Nanobody variants against a Burkholderiales HTH Mu-type domain-containing protein

The target was an HTH Mu-type domain-containing protein from Burkholderiales.

Target sequence: MPQETRRALARKYKETVRPAGVFAVRNTLSGRLYVAGSLDVEGAMNRARFELGLGSHRNKALVRDWAAHGAANFSFEVIDRVKERDDPAFDRAAELEKLLVLWREELQCHGDRGYDAP

Starting nanobody, numbered sequentially along the chain: EVQLLESGGGEVQPGGSLRLSCAASGFTLSSYVMSWYRQAPGKQREWVSYILTSGYTNYAESVKGRFTISRDNAKNTLYLQMSSLRAEDTAVYYCAKKDPSSISVQSPSSMDVWGQGTLVTVKP

The predicted pose of the binder on its target:
Amino acid sequence: MPQETRRALARKYKETVRPAGVFAVRNTLSGRLYVAGSLDVEGAMNRARFELGLGSHRNKALVRDWAAHGAANFSFEVIDRVKERDDPAFDRAAELEKLLVLWREELQCHGDRGYDAP
Amino acid sequence: EVQLLESGGGEVQPGGSLRLSCAASGFTLSSYVMSWYRQAPGKQREWVSYILTSGYTNYAESVKGRFTISRDNAKNTLYLQMSSLRAEDTAVYYCAKKDPSSISVQSPSSMDVWGQGTLVTVKP
């Protein structure tokens, strides 16, 4: 009885933890992609949008295109999420790094197709 | 014509196993991200597993360790090996091809080709 209640509470807490994942900012005129990962993927996308609007984002090529084309020509989308586990040894950050590498390769966002240096 | 055709569904007891197949025609399966989804009665279609063009696989937490996605490129066929089946796995299972122009892998709207589905029933 108490063990089942504690499992239910842990499940609820896990379901409310902000999802880790990888996201893309897509230049809809060129198809060019900026791909990034975060332990709070929704927050990171919102921050990127805000920083691009101010011109303060770290990626200078993306800032340049954003200023030239305007926000309406960029889209934000989560690519994939880290799946949370009940295992205390589960390393969210390590899984996130793996997903980021894999999705950059899958989407082939290098050179003129992307905003990230290989 | 581009098509996906699932087979291998049926009734099983809890703890049982099934192997689902998805025959692809009209395109080369290994050139695209392929996924399995499932839809239980009264629920939205949910992502189960994907296989990337590189062969990397991933799974929804609810099925990890119990289900294995694979493909046979010579037969142009996707598989889902299901083991340790539970009542909550009862659903219609669909294979799907990701639209290469879409970005998200866990959204049904990112898939441009769907199979007709195959029913898996795990008895209570």

All structures and effects on binding described here were computed, not measured.

The first step put valine in place of the binder's Tyr50, in CDR2, and the variant ranked worse than the start. The tyrosine had hydrogen-bonded to target Asp80 and rested against target Trp103. Valine lacks both the hydroxyl and the reach, a likely explanation, although the variant could not be placed reliably on the target.

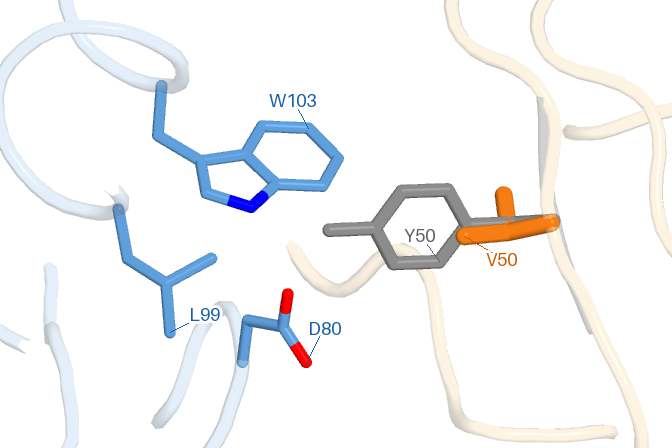
Valine (orange) in place of Tyr50 (gray), overlaid on the earlier pose, with target Asp80, Leu99 and Trp103 in blue. The close-ups each come from a single predicted structure, whose polar contacts are dashed; the discussion ignores those that don't recur across predictions.

With isoleucine in place of Thr53, also in CDR2, predicted binding was far weaker. Threonine had nestled against Glu106 on a target helix, forming both side-chain and backbone hydrogen bonds. The new pose was uncertain, but isoleucine has no polar group on its side chain to offer that carboxylate.

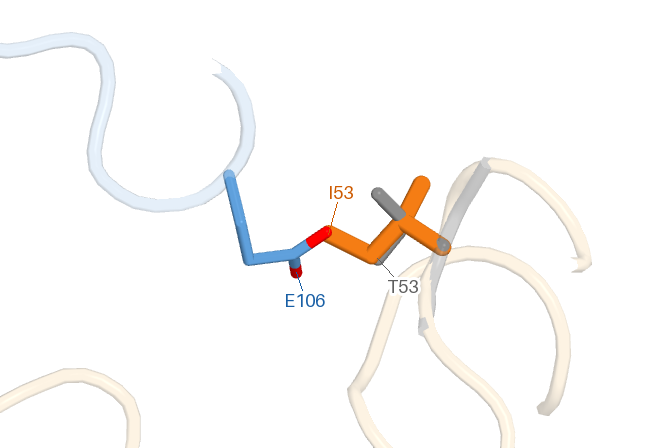
Isoleucine in place of Thr53, overlaid on the earlier pose, with target Glu106.

Valine in place of CDR2's Tyr56 made a far poorer predicted binder. The ring had lain against target Lys98 and Leu102, on the same helical surface. No dependable pose emerged, but valine was plausibly too short to cover them.

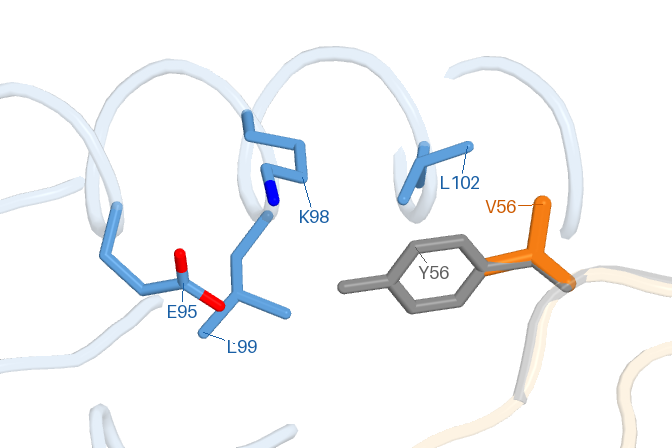
Valine in place of Tyr56, overlaid on the earlier pose, with target Glu95, Lys98, Leu99 and Leu102.

Next came tyrosine in place of Leu52 in CDR2, which ranked far worse. Leucine had fitted against target Trp103 and Glu106. A larger, rigid ring may have crowded this spot, though the modelled complex was too uncertain to show it.

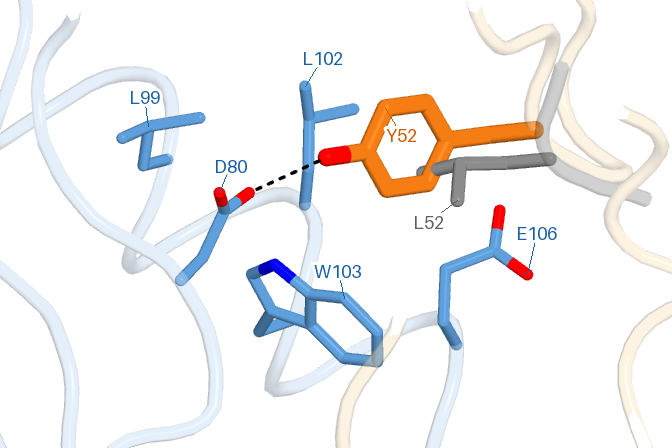
Tyrosine in place of Leu52, with target Leu102, Trp103 and Glu106.

In CDR3, isoleucine in place of Ser104 was predicted to diminish binding. Serine had sat against Glu77 on a target strand and made a backbone hydrogen bond to it. The variant had no reliable pose, but a bulky, branched side chain might have hindered so close an approach.

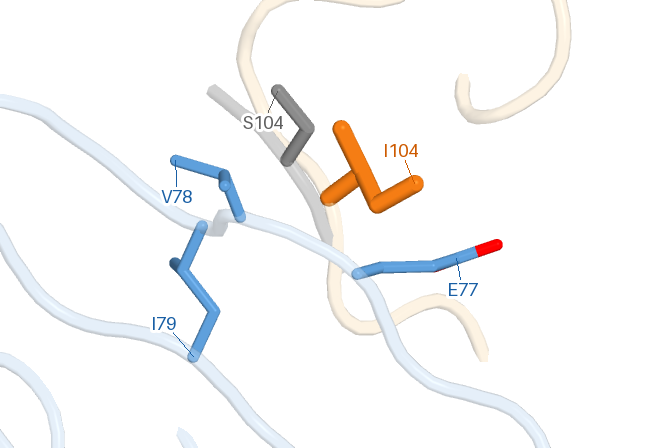
Isoleucine in place of Ser104, with target Glu77, Val78 and Ile79.

Aspartate in place of the same Ser104 also ranked worse, again with no trustworthy structure. It would have brought a negative charge beside target Glu77, so repulsion may have added to the cost of a larger side chain.

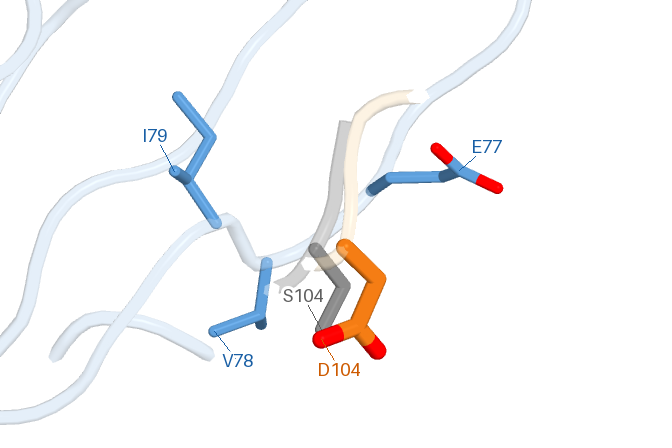
Aspartate in place of Ser104, with target Glu77, Val78 and Ile79.

Back in CDR2, leucine in place of Tyr56 was expected to hurt binding greatly. Its contacts could not be established. Leucine is longer than valine yet also fared badly, suggesting that the surface around target Lys98 and Leu102 needed more than an aliphatic partner.

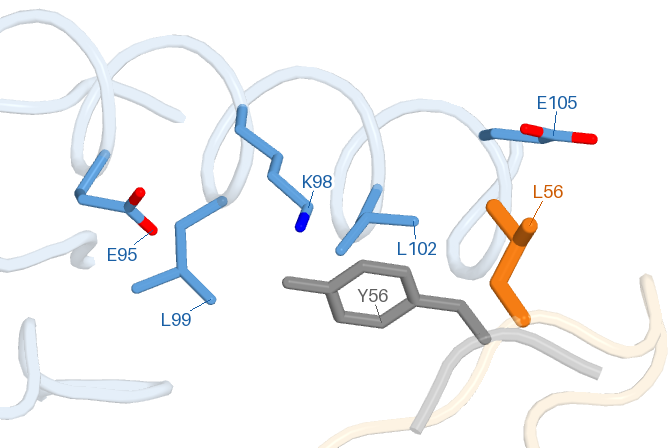
Leucine in place of Tyr56, with target Glu95, Lys98, Leu99 and Leu102.

Alanine in place of Ser104 in CDR3 ranked far better, and this variant replaced the start as the working design. Alanine still touched target Glu77, although the backbone hydrogen bond was absent from this model. Elsewhere, binder Leu52 gained contact with target Leu102, and the binder's own Lys98 with target Trp103. Taken with isoleucine and aspartate, the result suggested that a small, nonpolar residue seated the loop best, though the local contacts did not explain so large a gain.

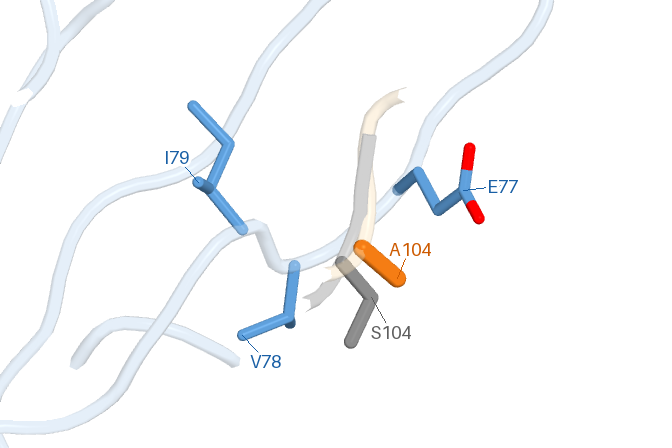
Alanine in place of Ser104, with target Glu77, Val78 and Ile79.

Histidine in place of the neighbouring Ile103 gave a far poorer predicted binder than the working design. Isoleucine had lain across Arg26, Leu33 and Glu77 on the target's strands. Arginine and glutamate have hydrocarbon stems, so this patch could be greasier than its charges imply. A polar ring probably suited it badly, although the variant's placement was unresolved.

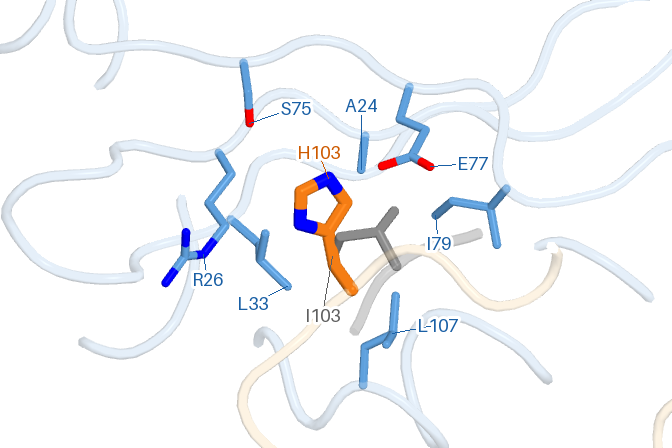
Histidine in place of Ile103, with target Ala24, Arg26, Leu33, Glu77 and Ile79.

Predicted binding was far weaker with phenylalanine in place of Tyr50 in CDR2. In the working design, tyrosine both touched and hydrogen-bonded to target Asp80. Phenylalanine removed only the hydroxyl, so even without a reliable pose, the result pointed to that hydrogen bond as important.

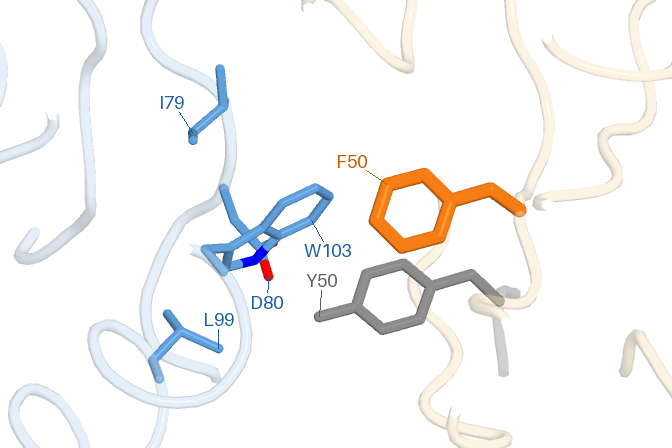
Phenylalanine in place of Tyr50, with target Asp80, Leu99 and Trp103.

The next step, tryptophan in place of CDR2's Asn58, ranked far worse. Asparagine had leaned on Lys83 in a target loop. There may have been too little room for an indole ring, but no convincing complex was available to check this.

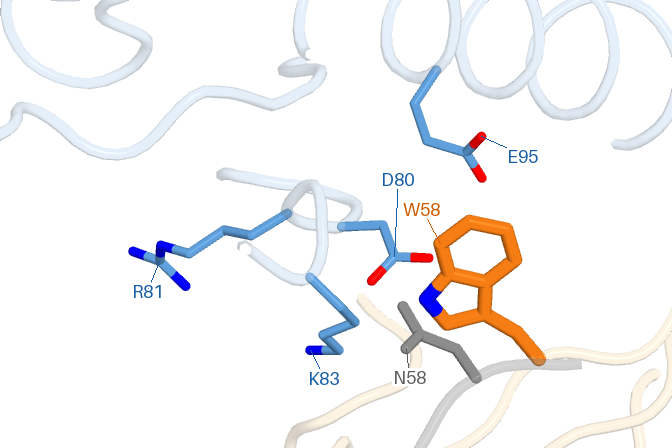
Tryptophan in place of Asn58, with target Asp80, Arg81, Lys83 and Glu95.

Leucine in place of Ile103 in CDR3 was predicted to boost binding, and it joined Ala104 in the working design. Leucine kept the contacts with target Arg26, Leu33 and Glu77 and added target Ala24 and Leu107. The two side chains are equal in size and similarly hydrophobic, so the gain probably came from shape, with leucine's more distant branch filling the patch more fully.

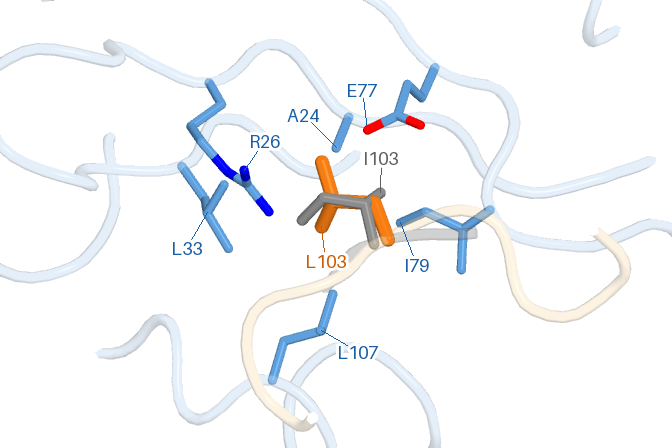
Leucine in place of Ile103, with target Ala24, Arg26, Leu33, Glu77 and Leu107.

Glutamate in place of the binder's Gln106, further along CDR3, made a better predicted binder and was also carried forward. Glutamine had only grazed target Asp80, whereas glutamate formed a salt bridge with target Lys83. That attraction apparently outweighed the like charge of Asp80 nearby. Binder Trp47, in the framework, also met target Lys83, and binder Leu103 reached target Ile79, while binder Lys64 lost a hydrogen bond to the backbone of target Glu84.

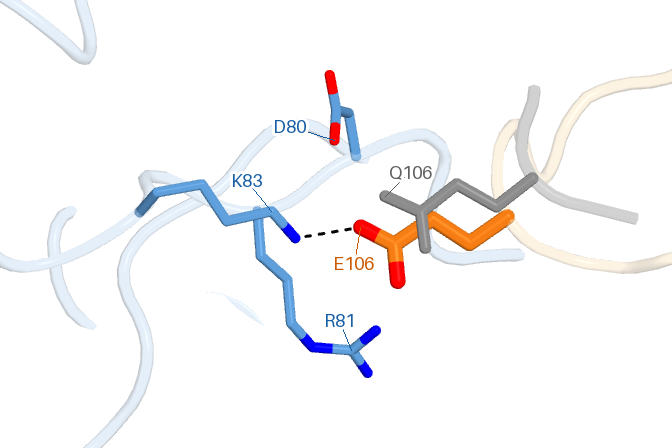
Glutamate in place of Gln106, with target Asp80, Arg81 and Lys83.

With tryptophan in place of Thr53 in CDR2, the design ranked far worse. Tryptophan touched target Glu105 and Glu106 and still hydrogen-bonded to the latter, but the backbone hydrogen bond was gone. Binder Val33 gained contact with target Trp103, while binder Leu103 parted from target Ile79. The large ring may have shifted the binder, and its extra contact apparently could not replace threonine's compact, polar fit.

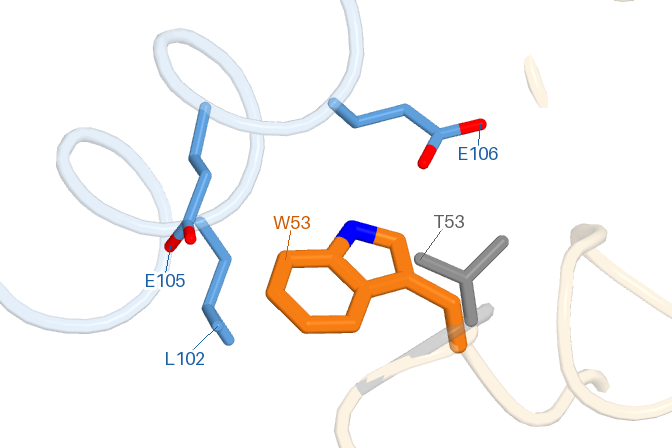
Tryptophan in place of Thr53, with target Leu102, Glu105 and Glu106.

Lysine in place of Tyr56 in CDR2 was expected to hurt binding. In the working design, tyrosine hydrogen-bonded to target Glu95 and covered target Lys98, Leu99 and Leu102. Lysine retained only the Leu102 contact. Other contacts shifted both ways: for example, binder Ser54 gained a backbone hydrogen bond to target Glu106, while binder Asn58 left target Lys83. Like valine and leucine, lysine seemingly could not match a broad ring tipped with a hydroxyl.

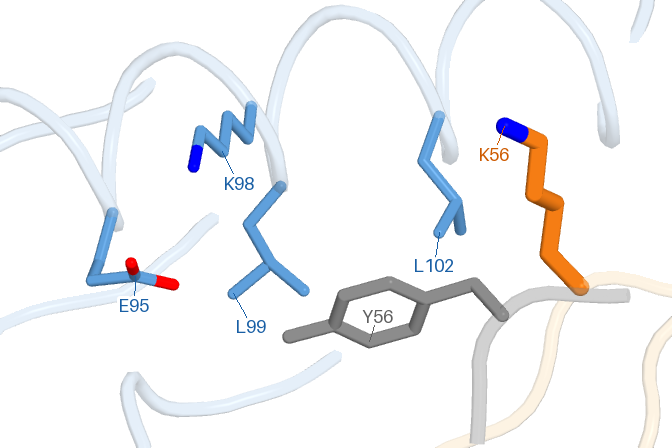
Lysine in place of Tyr56, with target Glu95, Lys98, Leu99 and Leu102.

Alanine in place of Leu103 in CDR3 left predicted binding far weaker. Leucine had spanned target Ala24, Arg26, Leu33, Glu77, Ile79 and Leu107, whereas alanine reached only Glu77. Binder Ala104 also lost its backbone hydrogen bond to Glu77, which had reappeared in the working design. The mutation probably left the patch unfilled and loosened the adjoining backbone.

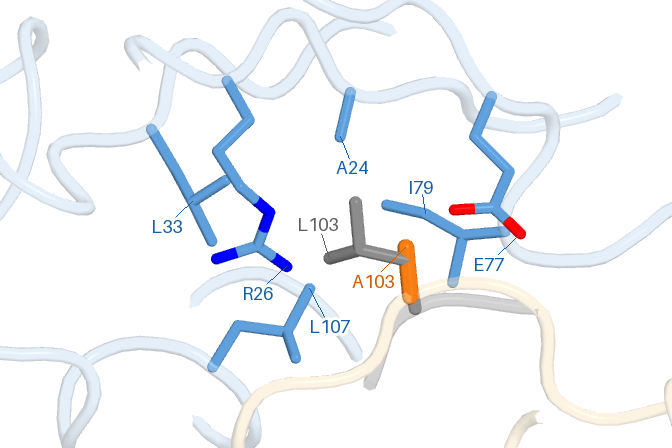
Alanine in place of Leu103, with target Ala24, Arg26, Leu33, Glu77, Ile79 and Leu107.

The best design overall carried three CDR3 mutations: leucine in place of Ile103, alanine in place of Ser104 and glutamate in place of Gln106. It ranked far better than the start, and its interface was predicted with confidence.

Final sequence: EVQLLESGGGEVQPGGSLRLSCAASGFTLSSYVMSWYRQAPGKQREWVSYILTSGYTNYAESVKGRFTISRDNAKNTLYLQMSSLRAEDTAVYYCAKKDPSSLAVESPSSMDVWGQGTLVTVKP

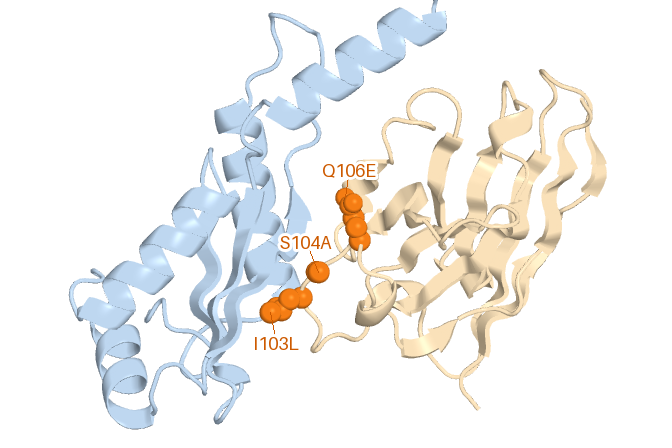
The final complex, with the target in pale blue, the binder in pale orange and the side chains that differ from the start as orange spheres.

Against the target's strands, the predictions favored leucine at binder position 103 to fill the patch around target Leu33, and a small alanine at 104, beside the backbone pairing of binder Val105 with target Ile79. They preferred glutamate at binder position 106, within reach of target Lys83. In CDR2 they favored keeping Tyr50 for its hydroxyl bond to target Asp80, Leu52 against the helical surface, Thr53 for its hydrogen bonds to target Glu106, and Tyr56 to stretch from target Glu95 to Leu102. On the binder, they argued against large rings at 52, 53 and 58, losing either of those tyrosines, bulk or negative charge at 104, and a polar or very small side chain at 103.